The target was a START-like domain-containing protein from Candidatus Karelsulcia muelleri, and the sequence used may represent a single domain of it. Its site combined aromatic side chains on strands, a helical stretch bearing glutamates and a tryptophan, and loops of mixed charge.

Target sequence: MREKINFEFRMNSSIKILYNYISAPANMTEWFADNVIYLSNRYIFTWNGYEETCFLIKKKTDKYVRYRWEQDIDNLYYFELFLEKEKFTKNIYLIITDFAKKNEIEESKMWWENKIKILRKLLRL

The binder was a 115-residue nanobody with this starting sequence: QLQLVESGGGLVQAGGSMRLSCAASRNTRIYSPGWHRQAPGKQRELVAKIRPPYIFYADSVKGRFTISRDNTKNTVYLQMNSLKVEDTAVYYCAADTDYSDEIYWGQGTQVTVSS

Predicted structure:
């Protein structure tokens, strides 16, 4: 059974810019996947020649997007990219919710850390 | 229970291509399908694995082998191009389910690459 996991990353960019990078296919192609096609509420991501379909199941502009892999269509697992501006420091955080089996949590963490590293480099402002 | 049925193995000349297929039980959702192989006298090794968004290839097959799947057929494929004699092995389909850490294996299919 997969467990809910969260990763929190401080981002040096605005909510508006980040929302485009977590939701728009053109922007997601720059960091999340090698290619992204959007068709009828479906995202088709490509990594190293492998394609996977992802459904957009919930969103709120400038706040979050929630995705579900096609393999998870009959269960409740998802991943979510959530933007939060901290009240006192005004720091902006990208909070990622994902699901992984206990023995896969570190692999998932390393994968997200690598993607965020690419995104941070891209968004150096 | 998850059942995996492999097909597509056989004899092929070096430089050739072959596609392996692995059909999973219709009523069982696979979580992390992959292909392993075991050459004579060697340990079984992971060849390729899918766990969205993660995809893994062994260094020895990168650029030559492609894993894919068709979710409508509950089937996983391994396309093998530019085959080498050292790719000769029994190839096994493997997968788990969302509710178990147990890995289910197919019976294996022999791939023989002749020079």
């Amino acid at each position: 059974m997969r467990e809910k996991i969260n990763f929190e990353f401080r981002m040096n960019s605005s909510i508006k810019i980040l929302y485009n990078y977590i939701s728009a296919p053109a922007n997601m192609t720059e960091w999340f996947a090698d290619n992204v096609i959007y068709l009828s509420n479906r995202y088709i991501f490509t990594w190293n020649g492998y394609e996977e379909t992802c459904f957009l199941i919930k969103k709120k502009t400038d706040k979050y997007v929630r995705y579900r892999w096609e393999q998870d269509i009959d269960n409740l697992y998802y991943f979510e990219l959530f933007l939060e501006k901290e009240k006192f420091t005004k720091n902006i955080y990208l909070i990622i919710t994902d699901f992984a089996k206990k023995n896969e949590i570190e692999e998932s963490k390393m994968w997200w850390e690598n993607k965020i590293k690419i995104l941070r480099k891209l968004l150096r402002l | 229970q998850l059942q995996l049925v492999e097909s597509g193995g056989g004899l092929v000349q070096a430089g050739g291509s072959m596609r392996l297929s692995c059909a999973a039980s219709r009523n069982t959702r696979i979580y992390s399908p992959g292909w392993h192989r075991q050459a004579p006298g060697k340990q079984r090794e992971l060849v390729a694995k899918i766990r969205p968004p993660y995809i893994f290839y062994a260094d020895s097959v990168k650029g030559r082998f492609t894993i894919s799947r068709d979710n409508t057929k509950n089937t996983v494929y391994l396309q093998m191009n530019s085959l080498k004699v050292e790719d000769t092995a029994v190839y096994y389909c493997a997968a788990d389910t969302d509710y178990s850490d147990e890995i289910y294996w197919g019976q294996g299919t022999q791939v023989t690459v002749s020079s």

Residues were numbered sequentially along each chain, without an antibody numbering scheme. All structures and binding outcomes were computed, and none was measured.

Initially, the binder's CDR2 lay against target W47, Y50, W69 and W111 and reached the helical E104 and E107. CDR1 met target residues including Q71, D74 and E104, while CDR3 engaged the target's N-terminus and K101. Each mutant was built from, and compared with, the best design so far, termed the template.

## Y31N and P53I

The predicted consequence of Y31N with P53I for complex formation was a large loss. Binder Y31 had rested against target R2, K101 and E104, hydrogen bonding to the last, and binder P53 had touched target W47, W69 and W111. The mutant could not be placed reliably on the target, and neither substitution could be singled out as the cause.

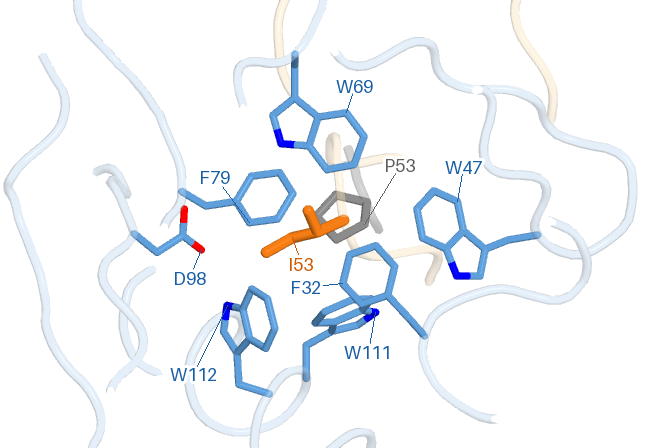
P53I, with the old side chain in gray, the new one in orange and target residues, including W47, W69 and W111, in blue. Only one of the repeated predictions is pictured each time, with dashes for its possible hydrogen bonds; the text follows the consensus of the predictions, so the two can differ.

## P52V

When P52V was introduced, binding was predicted to improve. The CDR2 valine kept the proline's contacts with target E52, W69 and Q71. Binder Y54 gained contact with target W111, although binder R69 lost its hydrogen bond to target Q71 and binder D98 left target Y77. Removing the proline ring may have let the loop settle more favorably. This mutant became the template.

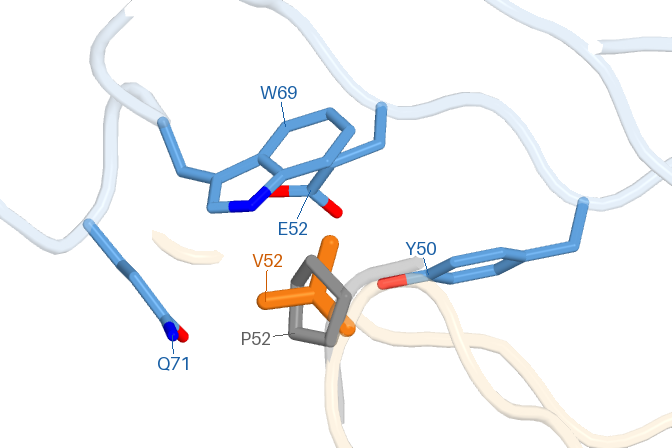
P52V beside target Y50, E52, W69 and Q71.

## Y31Q

Against the template, Y31Q was modelled as weaker. The CDR1 tyrosine had lain against target R2 and K101 and hydrogen bonded to target E104, whereas glutamine bonded only to target Q71. An amide probably could not replace the broad surface that a ring offers to long basic side chains.

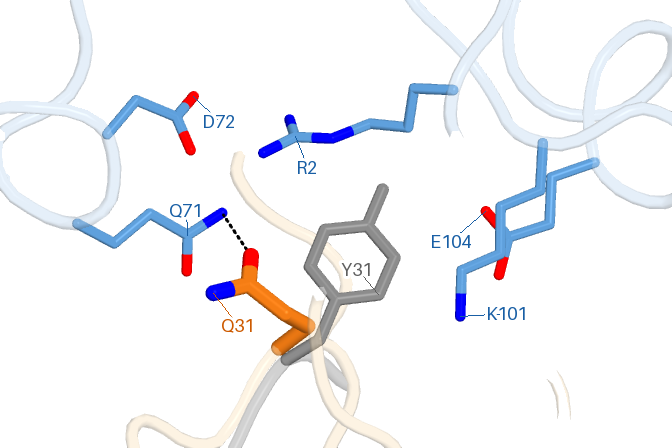
Y31Q among target R2, Q71, K101 and E104.

## R51N

For R51N, the computed effect on complex formation was a loss. In CDR2, the arginine had formed salt bridges with target E104 and E107 and a hydrogen bond with target S108. Asparagine managed only a hydrogen bond to target E104, suggesting that this acidic helical surface favored a long, positively charged partner.

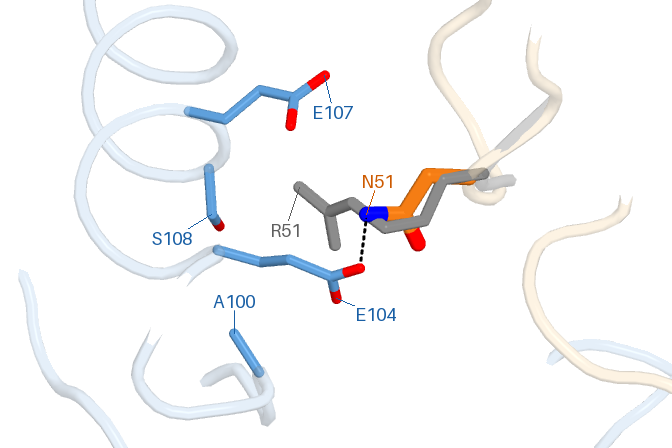
R51N facing target E104, E107 and S108.

## I50V

With I50V in the binder, binding was expected to strengthen. Both side chains contacted target Y50 from CDR2, but new contacts appeared elsewhere: binder Y31, I55 and T66 met target E104, W47 and G49, respectively. Trimming one carbon may have allowed a closer fit, despite the loss of a hydrogen bond from binder R29 and a salt bridge from binder K49. I50V joined P52V in the template.

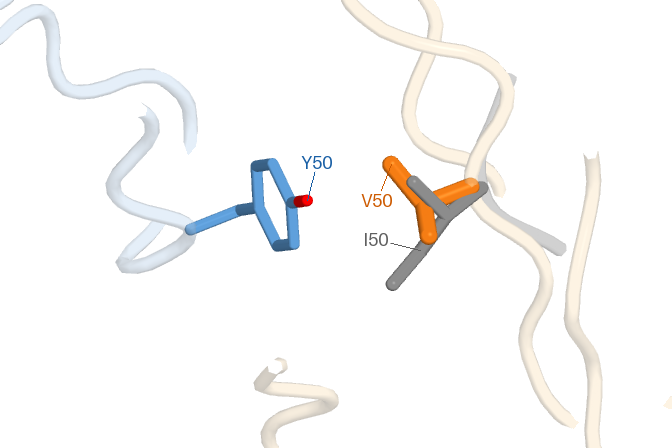
I50V next to target Y50.

## D98I

Relative to the template, D98I was predicted to bind far more weakly. The CDR3 aspartate had made a salt bridge with target R2 and a backbone hydrogen bond with target M1. Isoleucine lost both and only grazed the surrounding loops, a polar setting that probably suited a branched hydrocarbon poorly.

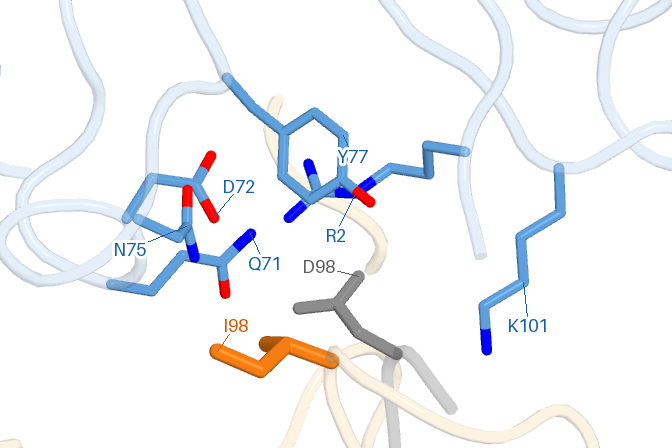
D98I among target R2, Q71, D72, N75 and Y77.

## V50F and Y57N

Together, V50F and Y57N produced a predicted loss in complex formation. In CDR2, the phenylalanine reached target E52 as well as Y50, while asparagine gave up the tyrosine's faint contact with target N48. The three contacts that had accompanied I50V disappeared, hinting at crowding, although this pair alone could not establish the cause.

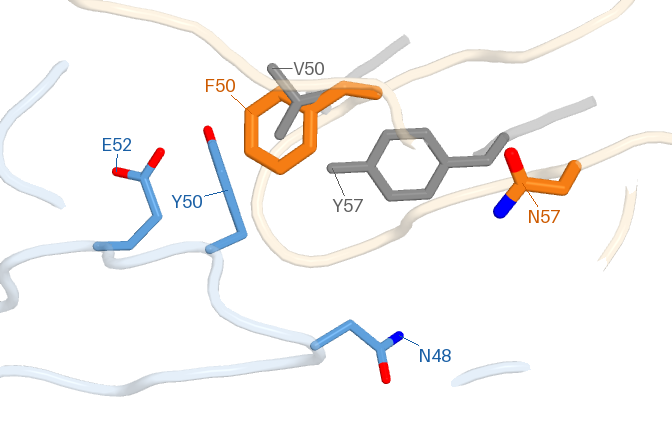
V50F and Y57N with target N48, Y50 and E52.

## Y31D

When Y31D was introduced, modelled binding weakened greatly. Aspartate merely brushed target Q71, retaining none of the tyrosine's contacts with target R2, K101 and E104. Like glutamine it lacked a ring, and its negative charge near target E104 may have added a further penalty.

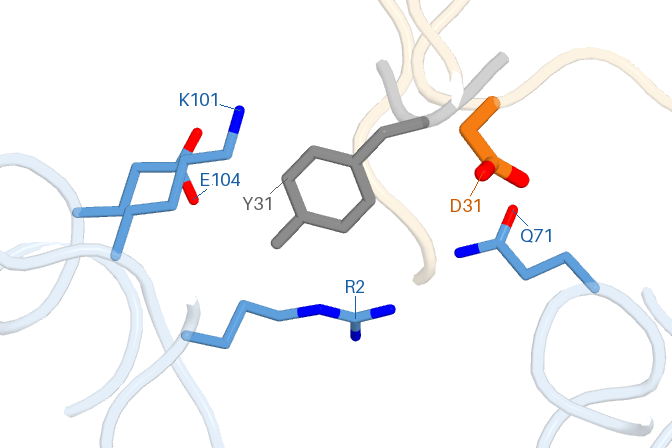
Y31D with target R2, Q71, K101 and E104.

## V50F

Compared with the template, V50F alone was far weaker in prediction. Phenylalanine still met target Y50, but binder Y31, I55 and T66 again lost the contacts gained with valine. New salt bridges from binder K49 to target E104 and E107 did not compensate, and bulk here probably disturbed the wider fit. Y57N had apparently softened the penalty, for reasons the contacts left unclear.

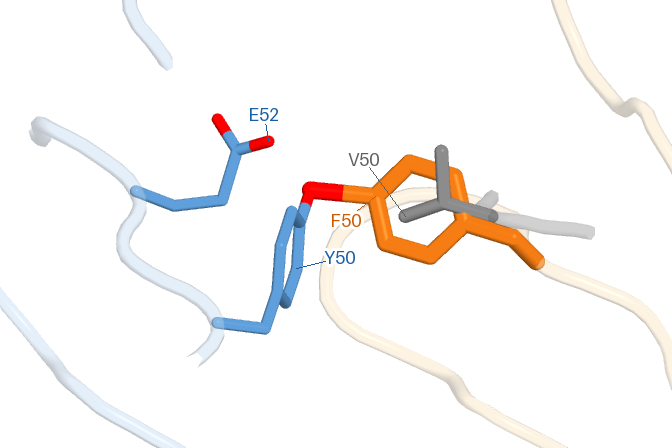
V50F beside target Y50 and E52.

## Y54I and Y99D

The computed consequence of Y54I with Y99D was a gain in complex formation. In CDR2, isoleucine kept the tyrosine's contacts with target E107 and W111, while CDR3 position 99 only skimmed target M1 before and after. Binder R51 gained a hydrogen bond to the backbone of target E104, against which binder Y31 no longer packed. These small shifts did not clearly explain the gain, and neither substitution was isolated. Both entered the template.

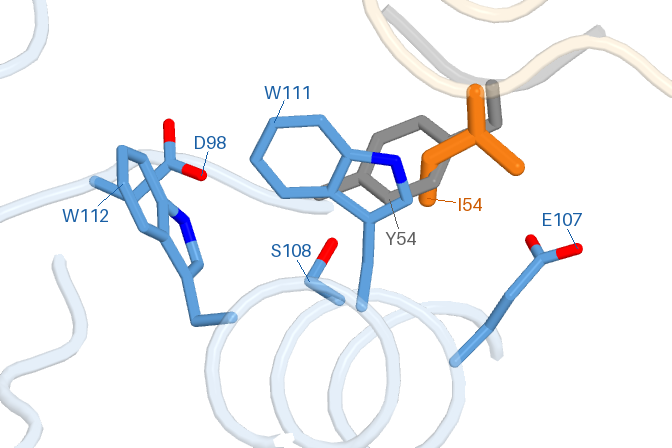
Y54I near target E107, S108, W111 and W112.

## I54M and S100E

Once I54M and S100E were introduced, binding was predicted to weaken. Methionine preserved contact with target E107 and W111, and the CDR3 glutamate kept the serine's backbone hydrogen bond to target K101. Binder V52 did lose contact with target Y50, but the contacts otherwise offered little explanation, and either substitution could have been responsible.

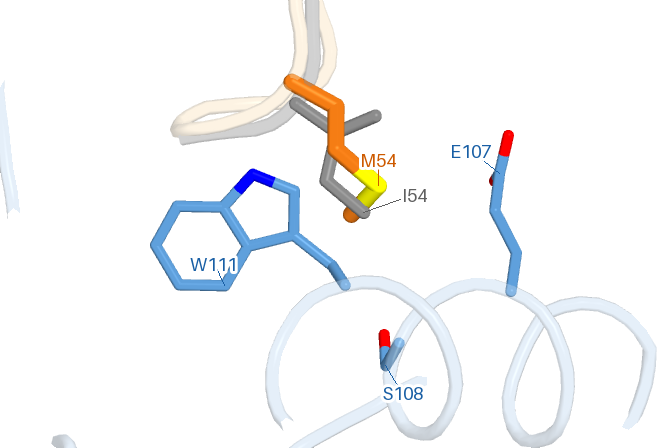
I54M beside target E107, S108 and W111.

## V50I and I54M

Set against the template, V50I with I54M was computed to be far weaker. Both positions kept their partners, yet binder Y57 lost a hydrogen bond to target N48, and framework T66 and R69 ceased packing against target G49 and Q71, respectively. This agreed with the earlier preference for valine at position 50, though methionine may also have contributed.

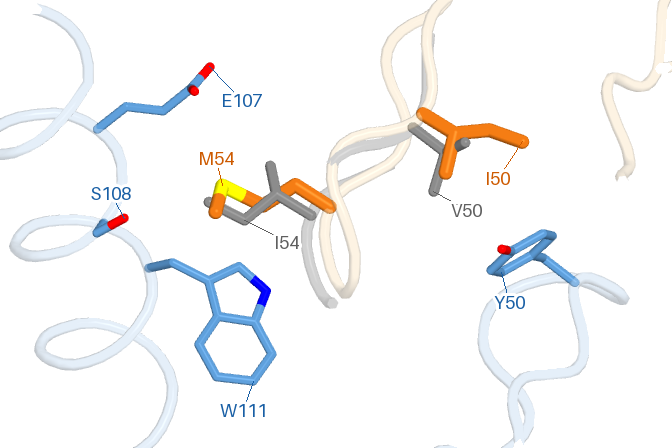
V50I and I54M with target Y50, E107, S108 and W111.

## D98S

D98S made essentially no predicted difference to complex formation. Serine replaced the salt bridge to target R2 with a hydrogen bond and lost the backbone bond to target M1, but also removed a negative charge near target D72. These effects may have cancelled. Taken with D98I, this suggested that a small polar side chain mattered more than charge. The template kept aspartate.

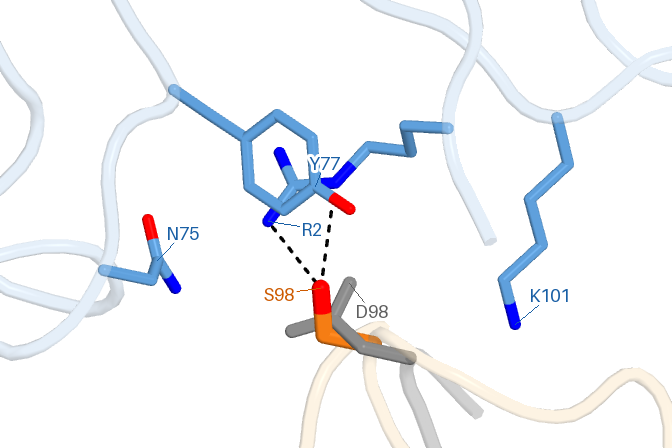
D98S among target R2, N75, Y77 and K101.

## Y57H

With Y57H in place, binding was expected to stay about the same. The CDR2 tyrosine had leaned on target N48 and hydrogen bonded to its backbone, whereas histidine scarcely reached it. That contact therefore seemed to contribute little, and the template was unchanged.

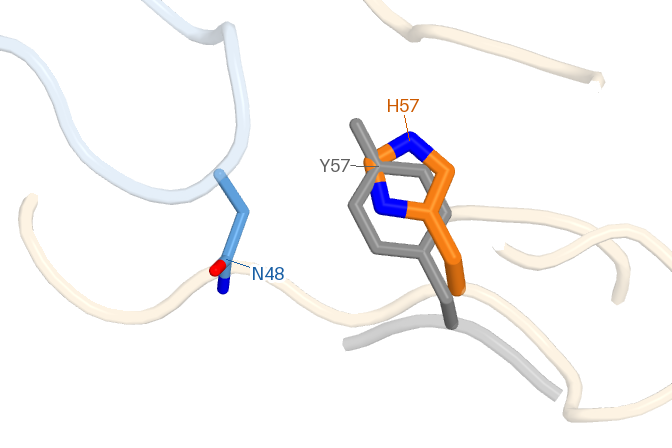
Y57H next to target N48.

## P53I

Versus the template, P53I alone was modelled as weaker. Isoleucine retained target W47, W69 and W111 and added target E52. Its neighbor, binder V52, gained backbone hydrogen bonds to target Y50 and Q71 but stopped packing against target Y50 and E52. Proline may thus have mattered for loop shape as well as for its nonpolar surface.

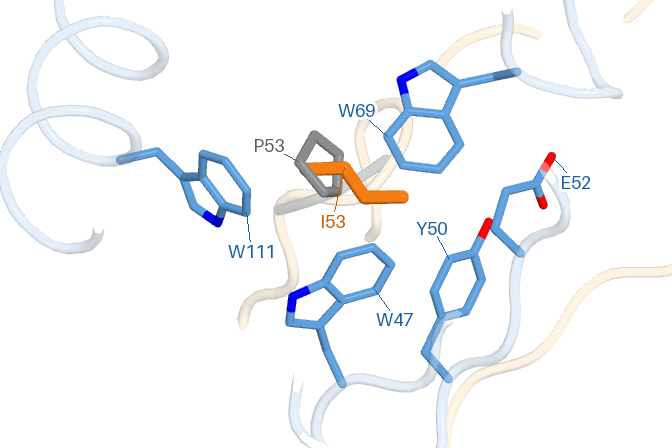
P53I among target W47, Y50, E52, W69 and W111.

## P53A and I55Q

For P53A with I55Q, the predicted result was a large loss in complex formation. Alanine still touched the three target tryptophans, and glutamine kept target Y50 while adding packing and a hydrogen bond to target W47. As with P53I, binder V52 lost packing against target Y50 and E52, consistent with a structural role for proline, although the polar substitution at position 55 may have shared the responsibility.

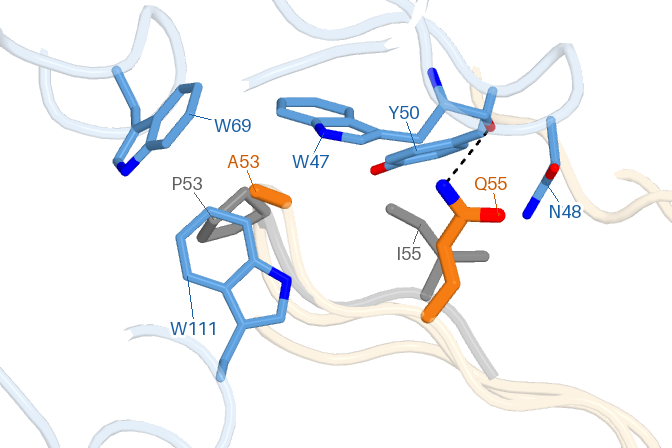
P53A and I55Q with target W47, Y50, W69 and W111.

## T28I and P33M

When T28I and P33M were introduced, computed binding weakened sharply. Neither CDR1 position had a lasting target contact before or after. Between them, however, binder R29 lost its salt bridge to target D74, and binder Y31 left target R2 and K101. One or both substitutions probably acted indirectly by reshaping the loop.

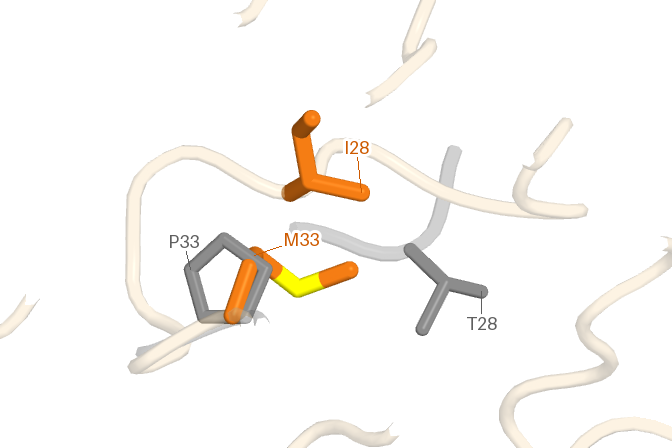
T28I and P33M, with the old binder superimposed on the new pose and no target residue near enough to draw.

## The final design and the preferences of the site

The best design carried I50V, P52V, Y54I and Y99D. It was predicted to bind far better than the starting nanobody, with a confidently modelled interface.

Final sequence: QLQLVESGGGLVQAGGSMRLSCAASRNTRIYSPGWHRQAPGKQRELVAKVRVPIIFYADSVKGRFTISRDNTKNTVYLQMNSLKVEDTAVYYCAADTDDSDEIYWGQGTQVTVSS

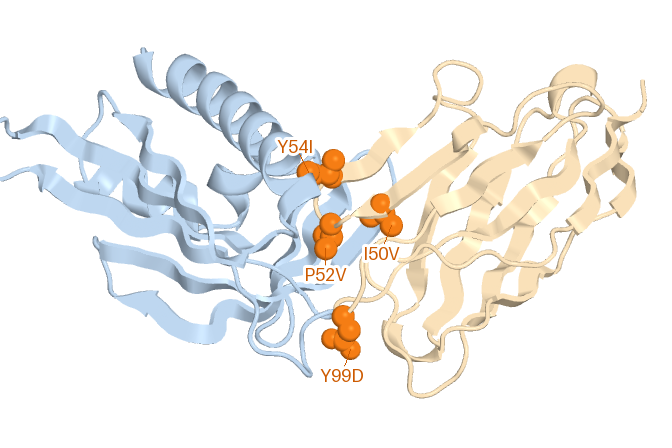
The final complex, with the target in pale blue, the binder in pale orange and side chains differing from the start as orange spheres.

The predictions favored a compact, nonpolar CDR2 surface against target W47, Y50, W69 and W111. In the binder, this meant valine at positions 50 and 52 and proline at 53. The best design also had isoleucine at 54 and 55, although neither position was varied alone. Beside this patch, the predictions favored a long cation at binder position 51 for target E104 and E107, and tyrosine at 31 to span target R2, K101 and E104. Binder D96 and D101 paired with target K101 but were never substituted.

Binder position 98 accepted aspartate or serine, and position 57 accepted tyrosine or histidine. The predictions disfavored extra bulk at 50, a short neutral residue at 51, a nonaromatic polar residue at 31, a branched hydrophobic residue at 98 and replacement of P53. They also argued for caution at CDR1 positions that make no contact themselves but may hold the contacting residues in place.